Student: The target is the YCII-related domain-containing protein from Smittium mucronatum, and its sequence is MDQRKFLAYVQDFTDEDCVNRRLSARGQHITNNSVLKNEGKSLIMGGALTDKNETMRGSALVYYAKDRVEVLELMEKDIYVKARVWNMATAAVFDITNEFSLAN
The starting binder, a minibinder of 83 residues, is SLEAVLILVLLPLAILRDNADKFTKEEKKQYEAFKKAKNKIQDKYESGELSEEEAEKELRKLFKDQKEFLKKVKDKVSYVVFD

Predicted complex (target, then binder):
Amino acid sequence: MDQRKFLAYVQDFTDEDCVNRRLSARGQHITNNSVLKNEGKSLIMGGALTDKNETMRGSALVYYAKDRVEVLELMEKDIYVKARVWNMATAAVFDITNEFSLAN
Amino acid sequence: SLEAVLILVLLPLAILRDNADKFTKEEKKQYEAFKKAKNKIQDKYESGELSEEEAEKELRKLFKDQKEFLKKVKDKVSYVVFD
């Protein structure tokens, strides 16, 4: 099993209602990703990204996965996709295996 | 790429932001310093003072410092942190 570390980035949709959809889905999002991290061991970390003005613009996550396809599959299962929070057309995935090391 | 390294810097900032209420005064000061350093590098890149390569190099150095700090506060942070 050759797992690699991937940095995933995705922007939120830009319509006015997106923040409400994010807030409505946030509880399930946190619960499901806590399971991915603690039980599935597929998620290392994640967080909401803001711009210089602290406006929420998207998310970044670090996944363990075998390849980029698996990362995209994990992202597509996130409640934020179904809730139309993440604009997956903006998704970017970077292999960071050699650049990211946190002792846990 | 510059994009990837910027995102690598942004993620620790998000984690620190969401856990800052657990930090000492000194730890909060360090978090604010990282935020200011990222903004300064971005401003210099946008103004043309730094090339893409120079900005990437400075962001990588900042990320290295952020990783060291995350190790120091790892018992205070949640690695799954979303707003």
Every structure and every effect on binding discussed here is a computer prediction, not a laboratory measurement.

Student: The first variant carries four substitutions, S1E/L11I/A14E/D83L. Ser1 is at the binder's N-terminus, Leu11 and Ala14 are in helix 1, and Asp83 is the last residue. What is the outcome?

Tutor: It is expected to reduce affinity greatly, so the starting design remains the template. In the template, the binder's Leu11 packs against the target's Met45, Gly46 and Ala60, Asp83 lies against Met56, and Ser1 and Ala14 only graze Phe94 and Ala48. For the variant, the prediction settles on no reliable placement, so no new contacts can be read. Glu14 puts a bulkier, charged side chain where a small one sat, which may hurt, but four changes came together and none can be blamed alone.

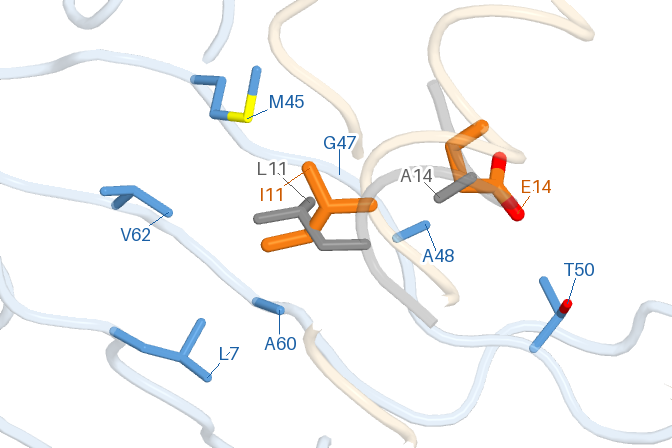
Close-up of L11I and A14E, with the old side chains in gray, the new ones in orange and target residues including Leu7, Met45, Ala48 and Ala60 in blue. Here and below, any dashes link polar atoms that lie close in one sampled model; only those that persist from model to model count as bonds in the text.

Student: Next is I7M/L11H, both in helix 1. Ile7 is one of the residues facing the target. Does this pair fare differently?

Tutor: Affinity is again expected to fall sharply, and the template stays. Ile7 packs on the target's Leu7 and Tyr9, while Leu11 fills the space by Met45, Gly46 and Ala60. The variant has no dependable predicted pose. Histidine is more polar than leucine, a likely poor match for mostly nonpolar surroundings, though the pair doesn't show how much of the loss belongs to Met7.

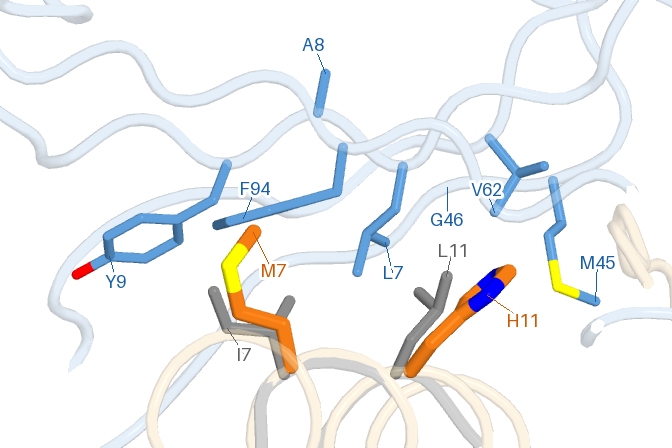
Close-up of L11H and I7M, with the variant laid onto the earlier design's pose, near target residues Leu7, Tyr9, Met45 and Phe94.

Student: Now a single substitution, E3R, near the start of helix 1. It reverses the charge. What does that do?

Tutor: Very little: the variant is expected to leave affinity about where it was, and the template is kept. Glu3 rests on the target's Phe94. Arg3 makes only light contact with Tyr9, Ala92 and Phe94. Neither side chain forms a salt bridge here, which may be why the change of charge matters so little.

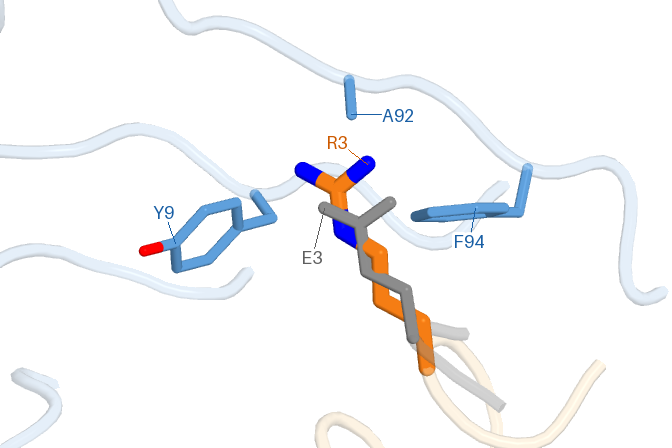
Close-up of E3R beside target residues Tyr9, Ala92 and Phe94.

Student: L11I/K74V returns to position 11 with a milder swap, leucine to isoleucine, and also changes Lys74 in helix 3. Is that tolerated?

Tutor: No, it is expected to reduce affinity, and the template is unchanged. Ile11 still touches Ala60 and now meets the target's Leu7, but contact with Met45 and Gly46 is gone. Lys74 had only brushed Ala103 and Asn104, and Val74 has no lasting contact. The whole binder also sits differently. Isoleucine is as greasy as leucine but shaped differently, so shape may matter at position 11, with the caveat that K74V came along.

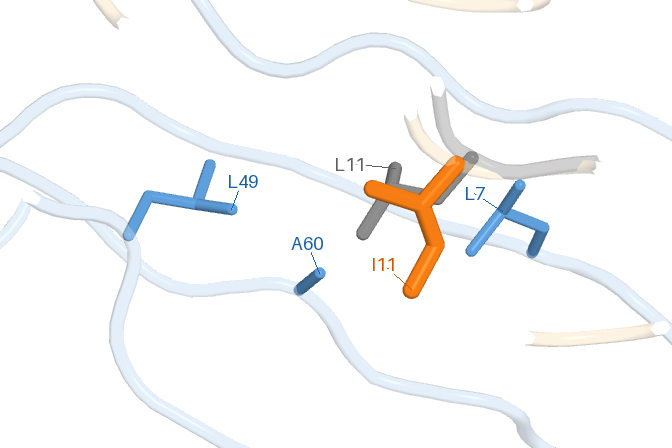
Close-up of L11I, with the old binder laid onto the new pose, near target residues Leu7, Leu49 and Ala60.

Student: E53K is another charge reversal, this time in helix 3. What happens?

Tutor: No real change in affinity is expected, so the template carries on as before. Neither Glu53 nor Lys53 has a lasting contact with the target. With nothing nearby to attract or repel, the new charge probably has little to act on.

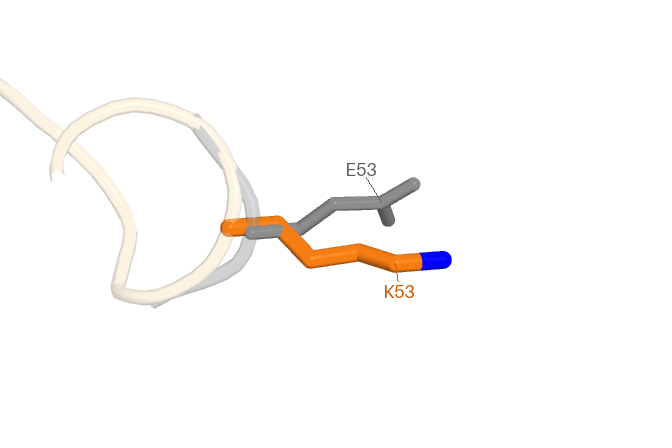
Close-up of E53K, where no target residue is close enough to be drawn.

Student: The next variant is E3A/I7D/K35R/K71L. Two substitutions are in helix 1, Lys35 is in helix 2 and Lys71 is in helix 3. How does it do?

Tutor: It is expected to reduce affinity greatly, and the template stays. Before the change, Glu3 lies on Phe94, Ile7 packs on the target's Leu7 and Tyr9, Lys35 comes only loosely near Glu54, and Lys71 has no steady contact. No trustworthy pose emerges for the variant. The likeliest problem is Asp7, a charge placed against a greasy patch, but that is an inference from a group of four.

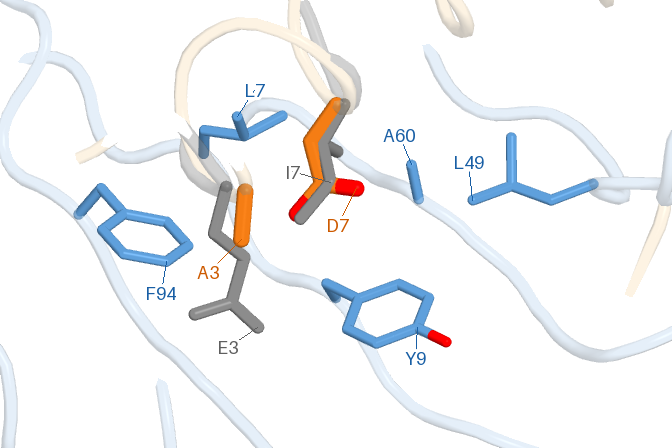
Close-up of I7D and E3A, with the variant laid onto the earlier design's pose, near target residues Leu7, Tyr9, Ala60 and Phe94.

Student: L8I/L11K changes two leucines of helix 1, one of them to a charged residue. What is predicted?

Tutor: A large loss of affinity, with the template left in place. Leu8 packs on the target's Leu7 and Ile96, and Leu11 on Met45, Gly46 and Ala60. The variant's placement can't be predicted with confidence. Lysine's charge probably suits those surroundings poorly, although L8I may contribute as well.

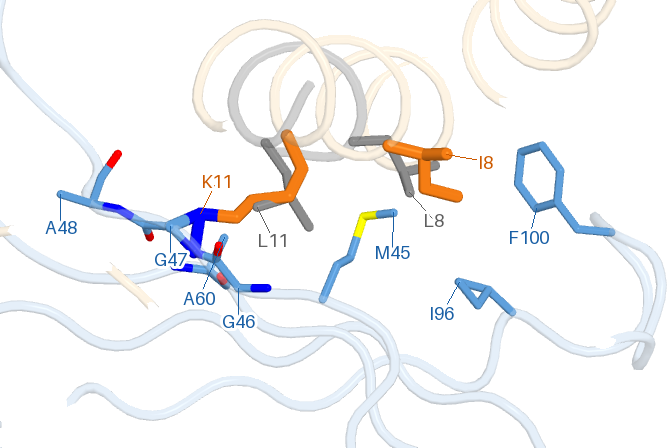
Close-up of L11K and L8I near target residues Met45, Ala48, Ala60 and Ile96.

Student: A4I/R17H/F63W/F82Y spreads its substitutions over helix 1, helix 3 and the C-terminal loop. Two of them swap one aromatic residue for another. Does it help?

Tutor: It is expected to reduce affinity, so the template holds. Ile4 keeps Ala4's contact with Phe94. Trp63 stays on Phe100 and adds a side-chain hydrogen bond to the backbone of Glu99. Against that, His17 gives up Arg17's hydrogen bond to the backbone of Ala48 and bonds to Glu54 instead. Phe82 had packed on His29, Asn33, Gly46, Gly47 and Leu61, with its backbone bonded to Arg26, while Tyr82 only skims Arg26, Ile30 and Ala48. Leu10 also loses Leu49. The lost contacts probably outweigh the gains, but the blame can't be divided.

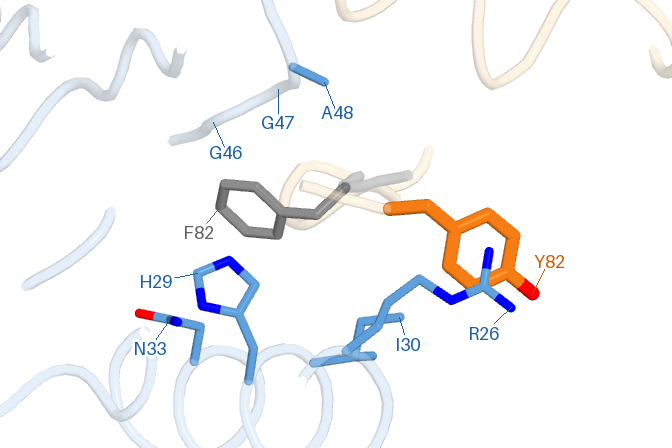
Close-up of F82Y near target residues Arg26, His29, Asn33, Gly46 and Gly47.

Student: D83E lengthens the last side chain and keeps its charge. Is the extra length useful?

Tutor: Not noticeably. Affinity is expected to stay about the same, and the template is retained. Glu83 packs on the target's Met56 just as Asp83 does, which fits the small effect. Nearby, Val80 loses its contact with Asn33, apparently at little cost.

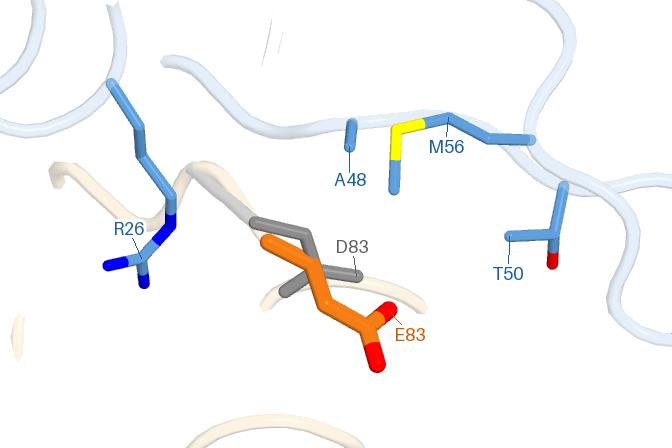
Close-up of D83E near target residues Arg26, Ala48, Thr50 and Met56.

Student: E3R/K35R/F82K/D83S includes E3R, which made little difference alone. It also replaces the aromatic Phe82 with lysine and the charged Asp83 with serine. What is the result?

Tutor: This variant is expected to enhance affinity, and it becomes the new template. Arg3 packs on Tyr9 and Phe94, while Arg35 has no steady contact. Lys82 keeps only faint contact with Arg26, Ile30, Gly46 and Ala48, far less than Phe82 had, and Val81 loses a backbone hydrogen bond with Gly46. Ser83 gains the most: its backbone bonds to Arg22 and Ser59, its side chain bonds to His29, and it packs on Gly46 and Gly47. A small polar residue may fit there more easily than a charged one, but the four substitutions aren't separated.

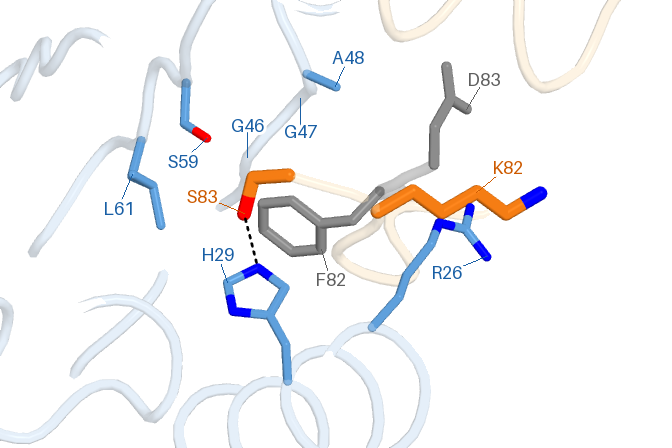
Close-up of D83S and F82K, with the old binder laid onto the new pose, near target residues Arg26, His29, Gly46, Gly47 and Ser59.

Student: On this new template, L10M/E46K changes Leu10 in helix 1, which packs on the target's Leu49, and Glu46 in helix 2, which has no steady contact. What follows?

Tutor: Affinity is expected to drop greatly, so the new template stays. Met10 leaves Leu49 and packs on Ile96 and Glu99, and Lys46 gains a hydrogen bond to Ser101. The binder's overall placement shifts too. Those new contacts evidently don't make up for the shift, but the contacts don't show which substitution drives it.

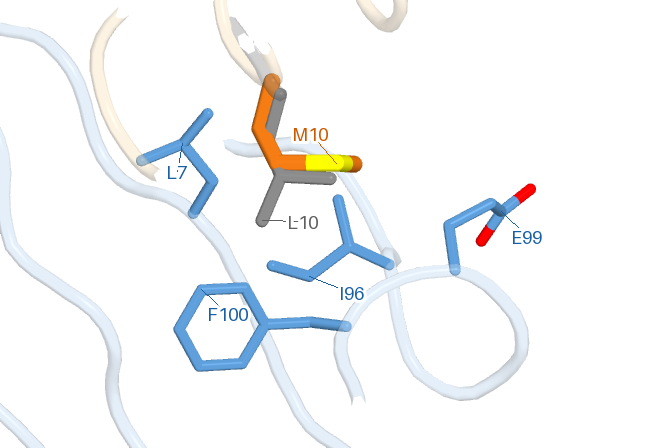
Close-up of L10M, with the old binder laid onto the new pose, near target residues Leu7, Ile96, Glu99 and Phe100.

Student: A4M is a single substitution in helix 1, a small side chain exchanged for a long, flexible one. Does position 4 have room for it?

Tutor: It seems so. The variant is expected to enhance affinity and becomes the template. Ala4 packs on Phe94 alone, whereas Met4 packs on both Phe94 and Glu99. The longer nonpolar side chain probably covers more of the target, and since nothing else changed, the predicted gain belongs to this substitution.

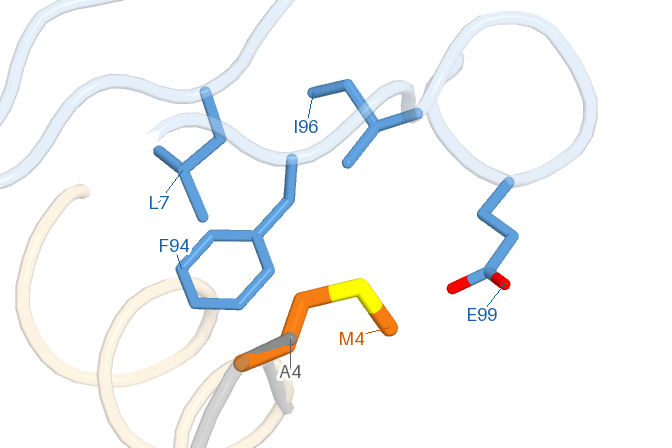
Close-up of A4M near target residues Leu7, Phe94, Ile96 and Glu99.

Student: R17I/D43F replaces two charged residues, one in helix 1 and one in helix 2, with nonpolar ones. What does the prediction say?

Tutor: It points to a large reduction in affinity, and the Met4 template is kept. Arg17's side chain hydrogen-bonds to the backbone of Ala48, and Asp43 forms a salt bridge with Lys52. Neither isoleucine nor phenylalanine can replace those polar links through its side chain, a plausible reason for the loss. No firm pose is predicted, and the two effects can't be told apart.

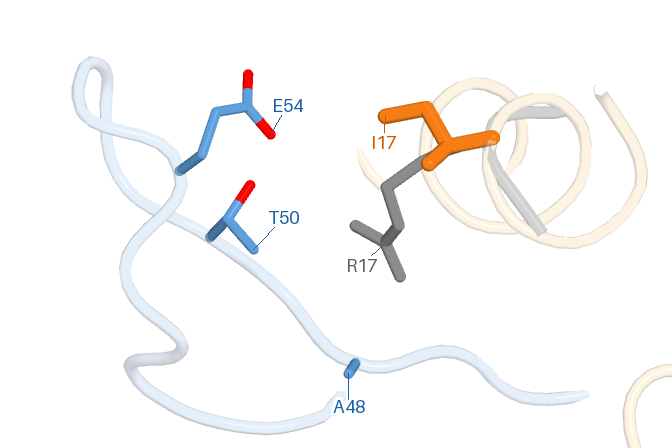
Close-up of R17I, with the variant laid onto the earlier design's pose, near target residues Ala48, Thr50 and Glu54.

Student: P12A/N39D changes a helix 1 residue with no steady contact and a helix 2 residue that barely reaches Lys52. Does either position matter?

Tutor: Together they do: the variant is expected to enhance affinity and is the template from here on. Ala12 lightly touches Leu102, and Asp39 now packs on Lys52. Elsewhere, Arg35 gains a salt bridge with Glu54, Phe63 reaches Leu102 and Tyr79 reaches Ala103, while Ile15 loses Met45 and Arg60 loses its salt bridge with Glu99. Asp39's negative charge beside a positive lysine is a likely help, but P12A may share the credit.

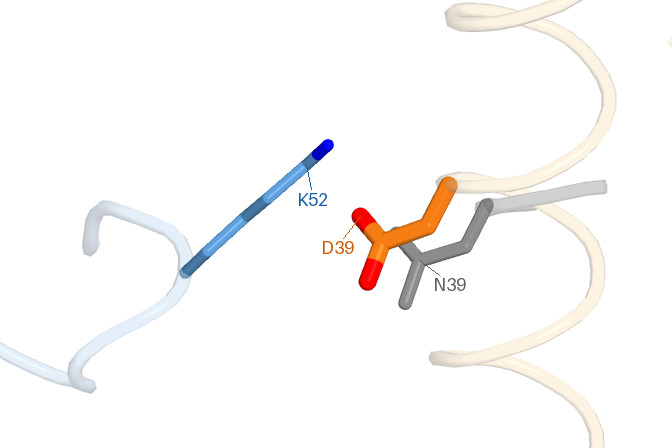
Close-up of N39D beside target residue Lys52.

Student: R17M/F63Y/Y79R/V81L touches helix 1, helix 3 and the C-terminal loop. All four residues contact the target in the current template. What happens?

Tutor: The variant is expected to reduce affinity greatly, leaving the template as it was. Arg17 bonds to the backbone of Ala48, Phe63 packs on Phe100 and Leu102, Tyr79 on Met45 and Ala103, and Val81 on Asn33, Leu43, Met45 and Gly46. No convincing pose is found once all four change. Met17 can't make Arg17's side-chain hydrogen bond, which may be part of the loss, but the others can't be ruled out.

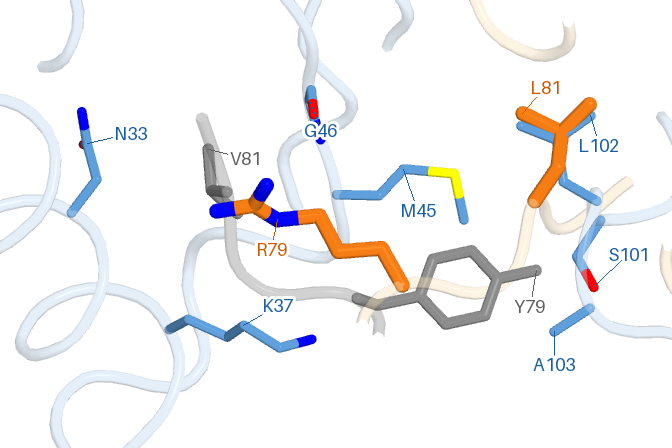
Close-up of V81L and Y79R, with the variant laid onto the earlier design's pose, near target residues Asn33, Met45, Gly46 and Ala103.

Student: Last, R3L, a single substitution that makes position 3 nonpolar. Does it improve on arginine?

Tutor: No clear difference is expected, so Arg3 stays. Leu3 packs on Phe94 as Arg3 does. Arg60 regains its salt bridge with Glu99, but Ile7 loses contact with Phe94. These small changes may roughly cancel.

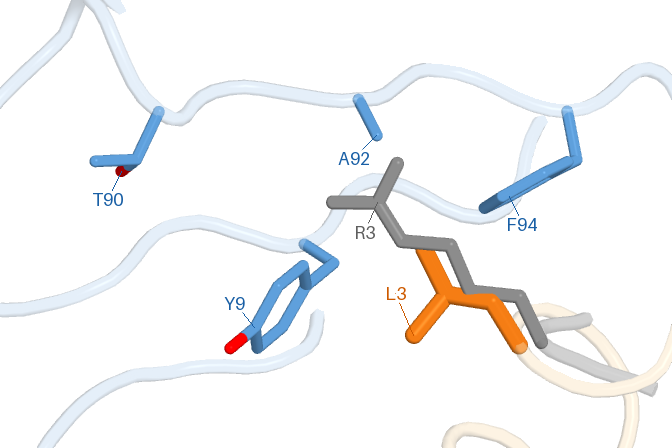
Close-up of R3L near target residues Tyr9, Thr90, Ala92 and Phe94.

Student: So which design is the overall best?

Tutor: It is the P12A/N39D variant, which also carries E3R, A4M, K35R, F82K and D83S. Its affinity is predicted to be far better than the starting design's. Its sequence is SLRMVLILVLLALAILRDNADKFTKEEKKQYEAFRKAKDKIQDKYESGELSEEEAEKELRKLFKDQKEFLKKVKDKVSYVVKS

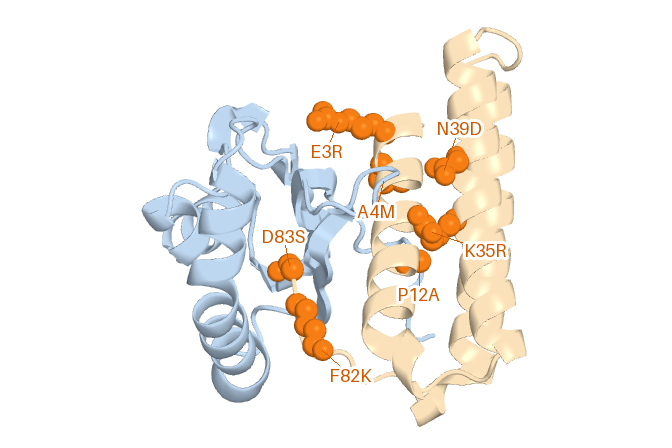
The whole final complex, with the target in pale blue, the binder in pale orange and the side chains that differ from the start as orange spheres.

Student: What does this target want from a binder?

Tutor: The predictions favor a nonpolar face on helix 1. Ile7, Leu8, Leu10 and Leu11 cover the target's Leu7, Tyr9, Met45, Leu49 and Ala60. Every variant that changes one of these is expected to lose affinity, including those with isoleucine, histidine or lysine at position 11, though always alongside other substitutions. Methionine at position 4 is the clearest gain, because it was tested alone. Position 3 is forgiving: glutamate, arginine and leucine perform about equally where they are compared singly.

Around that face, the predictions favor polar partners. Arg17 suits the backbone of Ala48, and its replacement by histidine, isoleucine or methionine appears only in losing groups. Acidic residues at 39 and 43 suit Lys52, with the doubt that N39D came with P12A and D43F with R17I. In helix 3, Phe63 suits Phe100 and Leu102, and tryptophan and tyrosine there appear only in groups that lose.

At the C-terminus, Lys82 and Ser83 belong to a group that gains, with Ser83 making most of the new contacts near His29, Gly46 and Gly47. What to avoid is charge against the greasy patch, loss of the polar links to Ala48 and Lys52, and effort spent on positions such as 53 that don't reach the target.